A cysteine, the first of the pair in the CXXC motif typical of thioredoxins, sits in a loop at the binding site of the target, a thioredoxin family protein from Halomonas.

Target sequence: MIELSIYTTLGCHLCAQLEALVATLANQEVRLHHIEISDDDALVEQYGTRIPVLVDANGVELDRGFDVARLSHWLNERGWLDEAALAALTTPPEHAPPVGAHQRNGRRFLG

Starting binder, an 84-residue miniprotein: SILYNVMVRVVNTRTGERRDTTLEGVSREEVERIVEELMRRYGAVIEKQKEDEETGNMLYKLRSKDGYIIILFLLNPEASEAQQ

Folding the sequences together gives this model.
């Protein structure tokens, strides 16, 4: 069982994406504890402009982006990486064909 | 220029009531207007204001004399994607 904490607020949409990605890349079950910071002045002081922040049981933090490469490296350093899962995510898809159905700039699915 | 995801929590500390609001695609100019409107609506002053220059993320904490606390988290979604 991997025990991790995430400092966040207000049901942050990025946190759901991060949780899903960690669960995919981890080689064992992950328990992700959400720590709401908005009610604690010390946490707001420390994390308010840094959320979301992922923290392991030893207090080692990962912030400022959670792409596959950064997460897989961080997990691997801890012996937690599922290398087959990583390979599956990074299986070289052909370049997306030059389709006209790519998405509109500026469109966001948050909130 | 940055378009923020804005998360606002308004807490009435006398009742414990909370009101949470999220907005997306908010320009910095709009952020300033939102903060000013909240200050006027609640009779609140800025107690804390912080900006992370690396990411562009911002934080405001407002406090009113009648017991409201308003916290705004302003997140640059581009900073959360390291490959961008």
């Amino acid at each position: 069982m991997i025990e991790l904490s995430i400092y966040t607020t207000l049901g942050c949409h990025l946190c759901a994406q991060l949780e899903a990605l960690v669960a995919t890349l981890a080689n064992q079950e992950v328990r992700l504890h959400h720590i709401e910071i908005s009610d604690d002045d010390a946490l707001v002081e420390q994390y308010g402009t840094r959320i979301p922040v992922l923290v392991d049981a030893n207090g080692v933090e990962l912030d400022r982006g959670f792409d596959v490469a950064r997460l897989s490296h961080w997990l691997n350093e801890r012996g937690w990486l599922d290398e087959a899962a990583l390979a599956a995510l990074t299986t070289p898809p052909e370049h997306a064909p030059p389709v006209g159905a790519h998405q509109r700039n500026g469109r966001r699915f948050l909130g | 220029s940055i378009l923020y995801n804005v998360m606002v929590r308004v807490v009435n500390t006398r009742t414990g009531e909370r009101r949470d609001t999220t907005l997306e695609g908010v320009s910095r100019e709009e952020v300033e207007r939102i903060v000013e409107e909240l200050m006027r609506r609640y009779g609140a002053v800025i107690e804390k204001q912080k900006e992370d220059e690396e990411t562009g993320n911002m934080l405001y904490k407002l406090r009113s004399k009648d017991g409201y606390i308003i916290i705004l988290f302003l997140l640059n979604p581009e900073a959360s994607e390291a490959q961008q």

All structures and binding outcomes here are computed, not measured. The starting binder lays its β-sheet against target loops bearing Thr9, Leu10, Ile37, Ser38, Gly48, Thr49 and Ile51, and forms salt bridges with target Asp39, Asp41, Glu45 and Arg64. Each variant is made from and compared with the parent, the best design so far. Substitutions always refer to the binder.

The first variant combines V11R in strand 1 with E81A in the C-terminal loop, replacing residues that make no steady target contact. Incorporating the pair is predicted to boost affinity, and this variant becomes the parent. Arg11 forms a salt bridge with target Asp39, while binder Arg9 leaves Asp39 to hydrogen-bond with target Thr9 and the Leu10 backbone. Ala81 only grazes the target. The rearranged polar contacts may explain the gain, but neither substitution is tested alone.

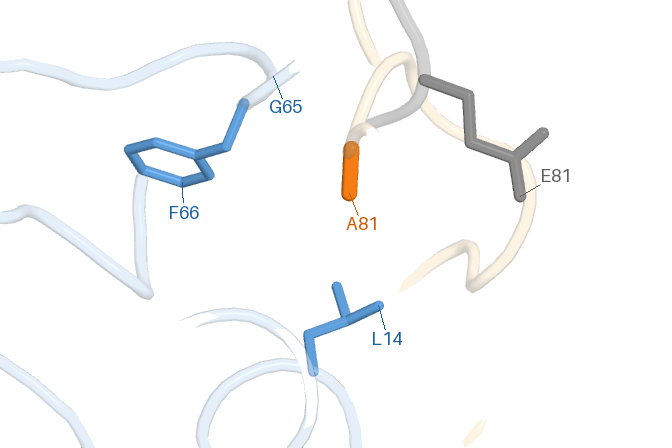
E81A beside target Leu14, Gly65 and Phe66, with the old side chain gray, the new one orange and target residues blue. In every panel, a dashed line is a polar contact in that particular model; the text goes by what most predictions agree on, which may be fewer bonds.

S80T alters a loop serine whose backbone hydrogen-bonds to that of target Phe66. Predicted binding stays put, and the parent is kept. Thr80 brushes target Leu14, Ile51, Gly65 and Phe66, apparently too lightly for its extra methyl group to matter.

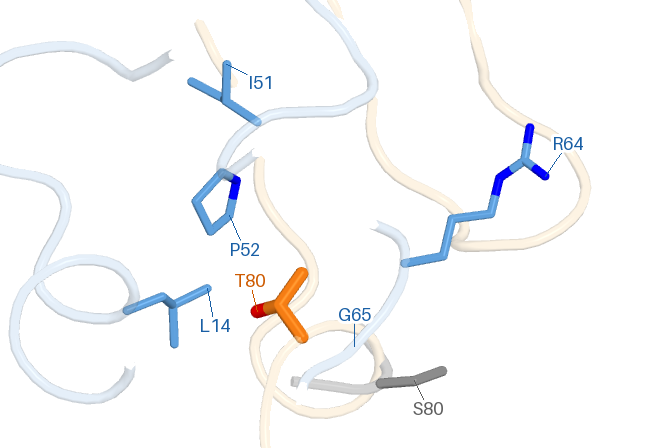
S80T near target Leu14, Ile51, Arg64 and Gly65.

A82Q replaces a nearby alanine that also shares a backbone hydrogen bond with target Phe66. The change seems to do nothing for modelled binding and is not retained. Gln82 has no steady target contact, which suggests that this backbone bond contributes little.

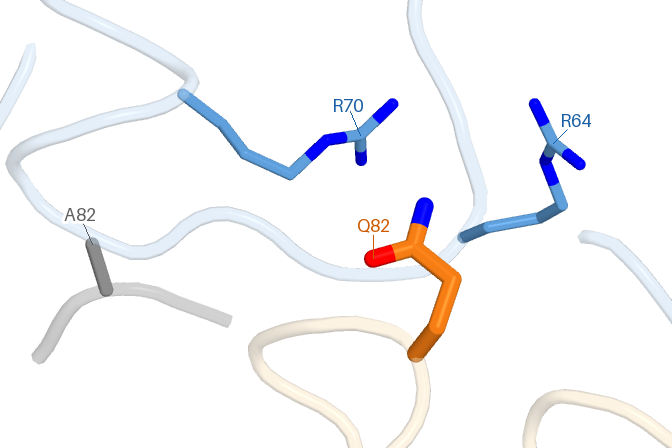
A82Q near target Arg64 and Arg70, with the old binder laid onto the new pose.

F73H and A82L come together. Phe73, on strand 5, rests among target Thr9, Ile37, Ser38, Gly48 and Ile51, while Ala82 bonds to the target Phe66 backbone. The predicted consequence is weakened binding, so the parent stands. His73 still meets Thr9 and both isoleucines and hydrogen-bonds to Ser38 and the Gly48 backbone; Leu82 contacts target Gln17 and Phe66. Burying a more polar ring may cost more than those bonds repay, though Leu82 could also contribute.

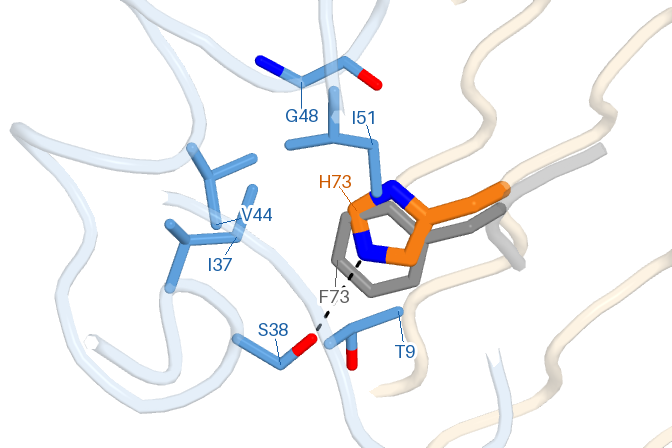
F73H among target Thr9, Ile37, Ser38, Gly48 and Ile51.

R9P removes the strand 1 arginine that engages target Thr9, Leu10 and Ser38, and accompanies K50R, at a strand 3 lysine lying against target Thr49. For this binder, the pair is predicted to be binding-neutral, and it is set aside. Pro9 keeps only the Ser38 contact, Arg50 forms a salt bridge with target Glu45, and binder Asp20 and Ile71 gain packing. These gains may offset the lost hydrogen bonds.

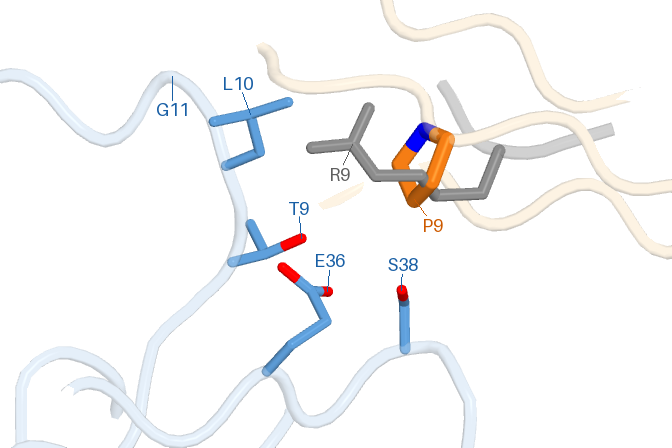
R9P beside target Thr9, Leu10 and Ser38.

F73T puts a small polar side chain in place of the ring that spans target Thr9, Ile37, Ser38, Gly48 and Ile51. In predicted binding, the variant is severely impaired, and it is discarded. Thr73 reaches only Ile51, and binder Arg9 shifts to target Glu36 and Ser38. Threonine is probably too short to fill this largely nonpolar pocket.

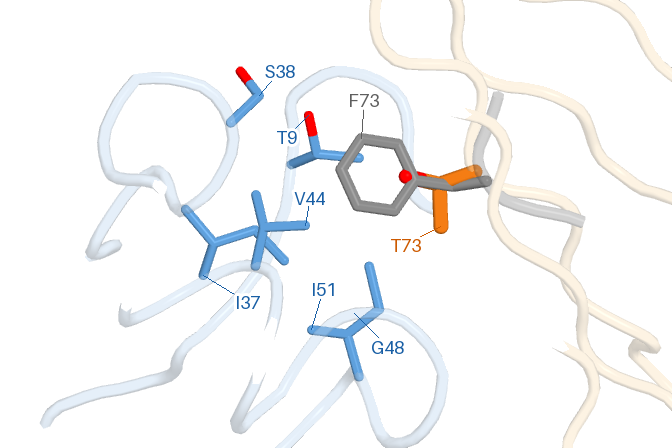
F73T among target Thr9, Ile37, Ser38, Gly48 and Ile51.

F73V changes the same pocket residue, together with L75W at a strand 5 neighbour that touches target Ile51. Incorporating both is expected to reduce affinity sharply, and neither is kept. The binder can no longer be placed reliably, so contacts offer no explanation. Valine may underfill the pocket, and tryptophan may crowd its rim.

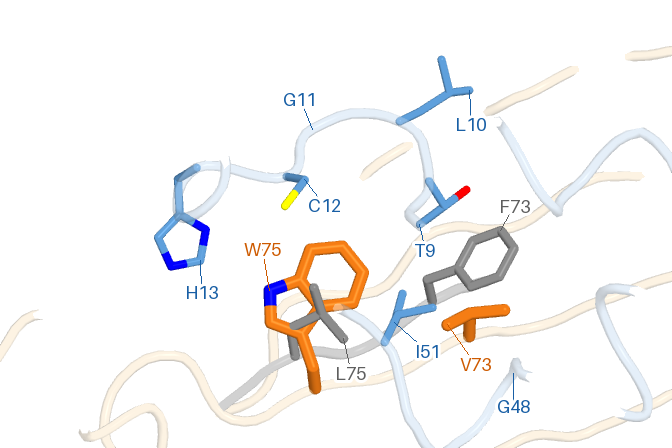
F73V and L75W with target Thr9, Cys12, Gly48 and Ile51.

E54Y replaces a loop glutamate salt-bridged to target Arg64, and L59T a strand 4 leucine resting on target Val44. Computed binding goes down with this pair, leaving the parent in place. Tyr54 lies against Arg64 without pairing its charge, and Thr59 contacts target Gly48 and Thr49 instead of Val44. The loss could reflect the missing hydrophobic contact, the missing salt bridge or both.

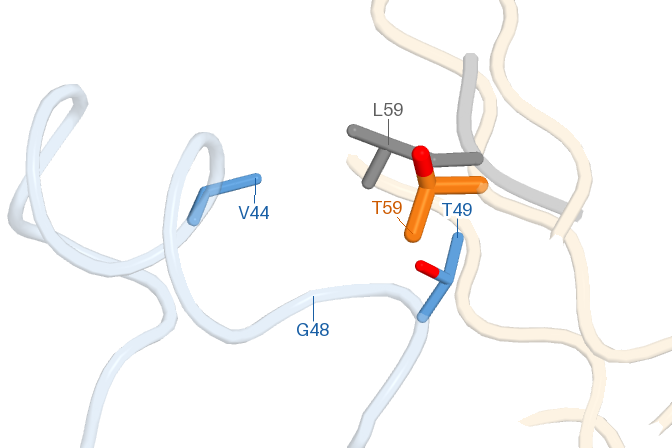
L59T beside target Val44, Gly48 and Thr49.

N5E replaces a strand 1 asparagine that has no steady partner on the target. The change seems to help predicted binding and is carried forward. Glu5 fits against target His13 and Leu14 and hydrogen-bonds to the backbone of both, while binder Thr22 gains contacts with target Gly11 and His13. The helix following target Cys12 begins here. Helix N-termini expose backbone NH groups and favor negative charge, which probably explains why a carboxylate suits the spot.

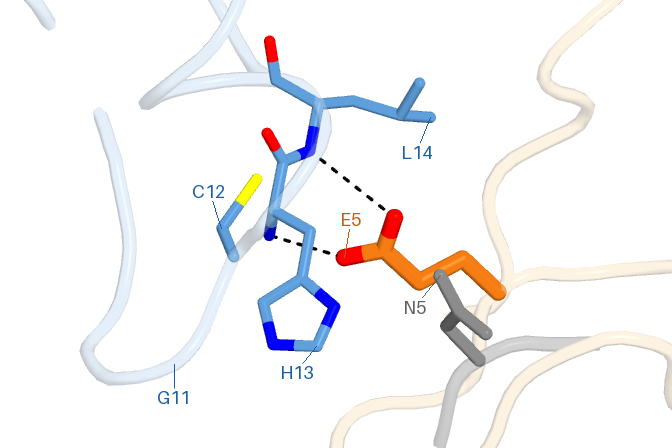
N5E beside target Gly11, Cys12, His13 and Leu14.

D20L exchanges a strand 2 aspartate that only skims target Leu10. The predicted consequence is preserved binding, and the parent is unchanged. Leu20 packs against Leu10, a reasonable hydrophobic match, but binder Glu24 loses its packing with target His13, perhaps cancelling any benefit.

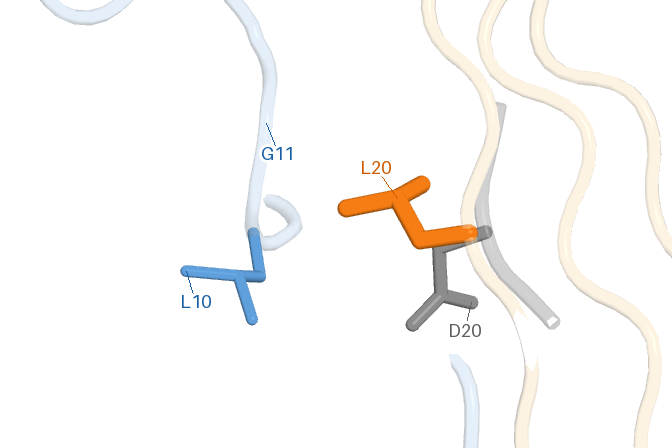
D20L beside target Leu10 and Gly11.

E5Q and R11V remove two charges. Glu5 holds the backbone of target His13 and Leu14, while Arg11 pairs with target Asp39 and bonds to the Ser38 backbone. For this binder, the combination greatly hinders modelled binding and is dropped. Gln5 touches target Cys12 and hydrogen-bonds to His13 but no longer to Leu14, and Val11 has no steady contact. A neutral amide probably caps the helix less well, although the lost salt bridge may matter too.

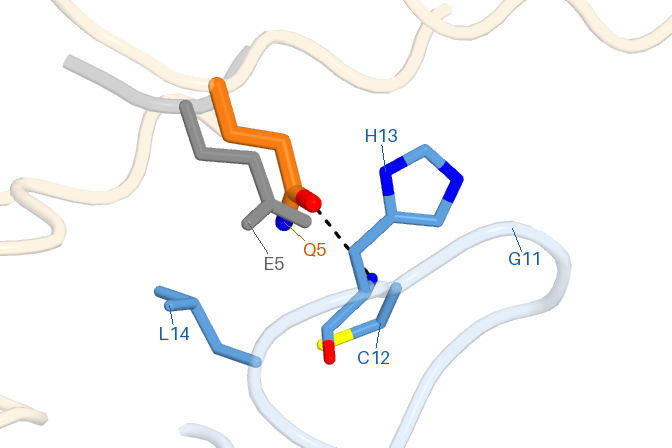
E5Q beside target Gly11, Cys12, His13 and Leu14.

M7L is paired with N57K. Met7, on strand 1, lies against target Thr9 and Cys12, and Asn57, on strand 4, contacts target Thr49 and hydrogen-bonds to its backbone. Binding-wise, the variant is predicted to be much impaired, and the parent stays. Leu7 keeps both contacts and adds target Gly11, while Lys57 bonds to the backbone of target Ile51 instead. Binder Glu5 loses its hold on target Leu14, and binder Thr22 its bond to Gly11. Either substitution might disturb the fit around the cysteine loop.

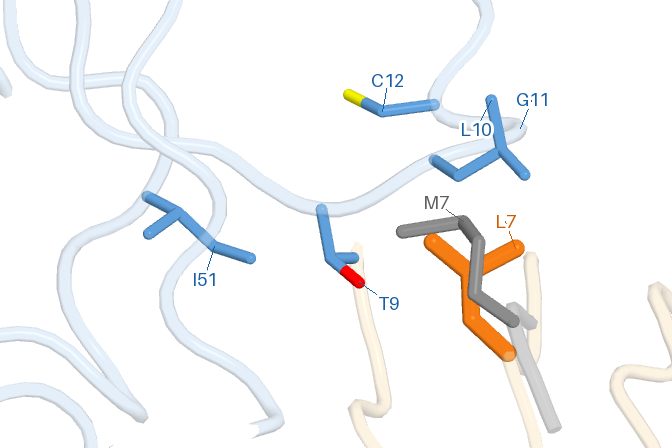
M7L near target Thr9, Gly11, Cys12 and Ile51.

F73Q introduces a flexible amide where the ring meets target Thr9, Ile37, Ser38, Gly48 and Ile51. Incorporating it is predicted to reduce affinity, so Phe73 remains. Gln73 hydrogen-bonds to Thr9 and the Gly48 backbone but loses both isoleucines. Polar bonds appear to be a poor exchange for aromatic packing here.

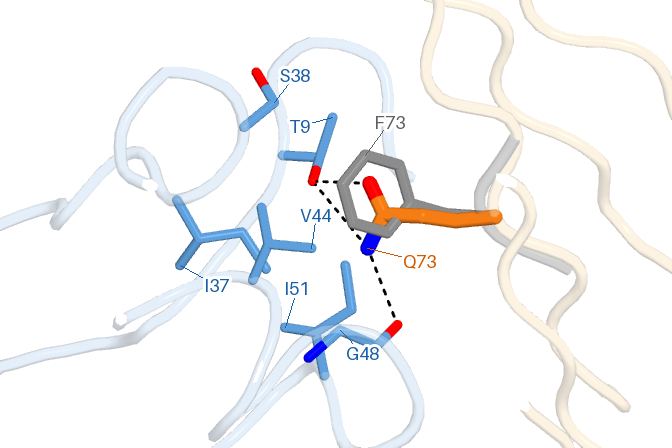
F73Q among target Thr9, Ile37, Ser38, Gly48 and Ile51.

E54H replaces the glutamate that lies along target Arg64 and pairs with its charge. Modelled binding holds level, and the substitution is not adopted. His54 keeps the packing without the salt bridge. That charge pair thus looks dispensable, which hints that the earlier E54Y and L59T loss arises from Thr59 or from the tyrosine itself.

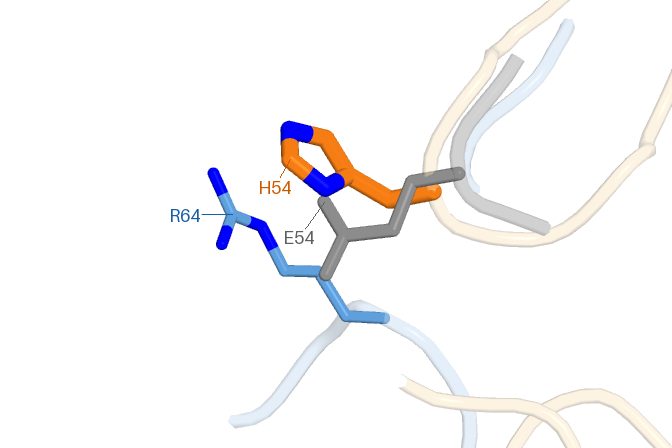
E54H beside target Arg64.

E5D shortens the side chain that bonds to the backbone of target His13 and Leu14. The change seems to hurt predicted binding, and Glu5 is retained. Asp5 makes only glancing contact with His13, and binder Thr22 no longer packs against that histidine. Since the charge is the same, reach is the likely limitation.

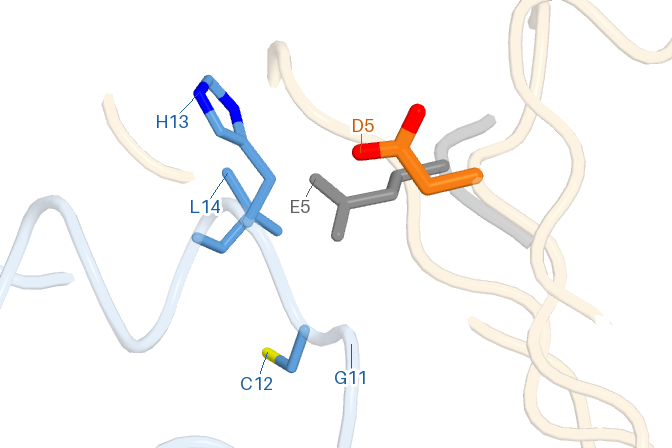
E5D beside target Gly11, Cys12, His13 and Leu14.

D20L returns alongside A82G. In the parent, Asp20 skims target Leu10 and Ala82 now has no steady target contact. The computed consequence is strengthened binding, and this variant becomes the parent. Leu20 again meets Leu10. Gly82 makes no steady contact, but binder Ala79 settles against target Arg64 and binder Ser80 hydrogen-bonds to target Asp67. Because D20L alone is neutral, the gain appears to need Gly82, alone or in combination, perhaps because its flexibility lets the tail resettle.

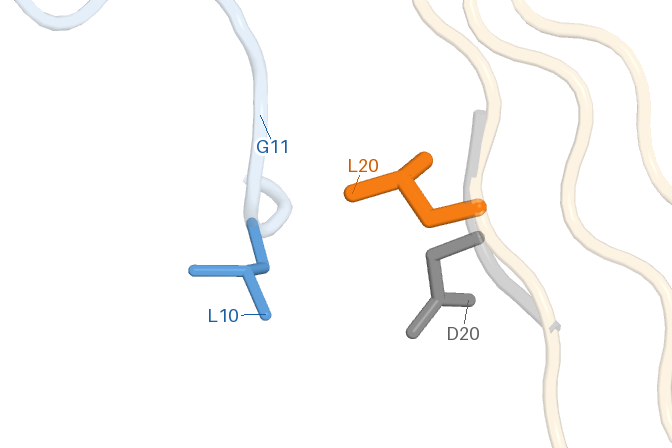
D20L next to target Leu10 and Gly11.

L20P and F73R replace the leucine on target Leu10 and the ring in the pocket formed by target Ile37, Ile51 and their neighbours. For this binder, the pair is predicted to hinder binding severely, and it is not kept. No reliable binding geometry emerges, so there are no contacts to interpret. Proline may distort strand 2, and arginine would bring a charge into a mostly nonpolar site.

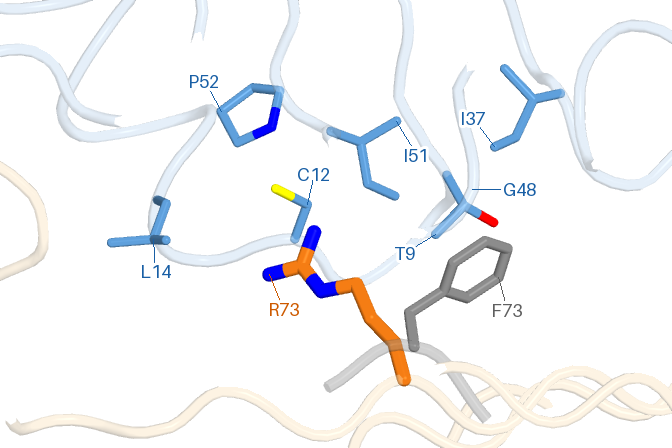
F73R with target Thr9, Ile37, Gly48 and Ile51.

The best design overall carries N5E, V11R, D20L, E81A and A82G. Its interface is modelled with confidence, and it is predicted to bind far better than the starting binder.

Final sequence: SILYEVMVRVRNTRTGERRLTTLEGVSREEVERIVEELMRRYGAVIEKQKEDEETGNMLYKLRSKDGYIIILFLLNPEASAGQQ

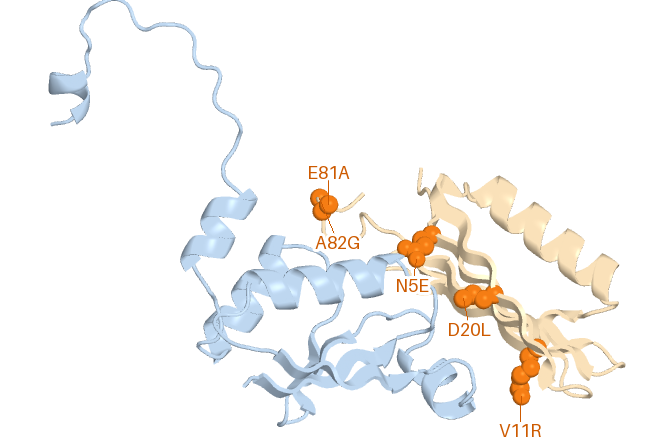
The final complex, with the target pale blue, the binder pale orange and side chains that differ from the start as orange spheres.

Against this target, the predictions favor two anchors. One is phenylalanine at binder position 73, filling the pocket lined by target Thr9, Ile37, Ser38, Gly48 and Ile51; every variant that replaces it fares worse. The other is glutamate at position 5, long enough to place a carboxylate on the backbone of target His13 and Leu14. Met7, Asn57, Leu59 and Leu75 are worth keeping in the binder, as is Arg11, although the evidence for each comes from paired substitutions and Arg11 shows no steady contact in the final model. Leucine at position 20, facing target Leu10, is favored in company with glycine at 82.

Binder positions 54 and 80 tolerate histidine and threonine, respectively. The predictions argue against small, polar or charged side chains at 73, against shortening the acid at 5, and against removing the charges at 5 and 11 together.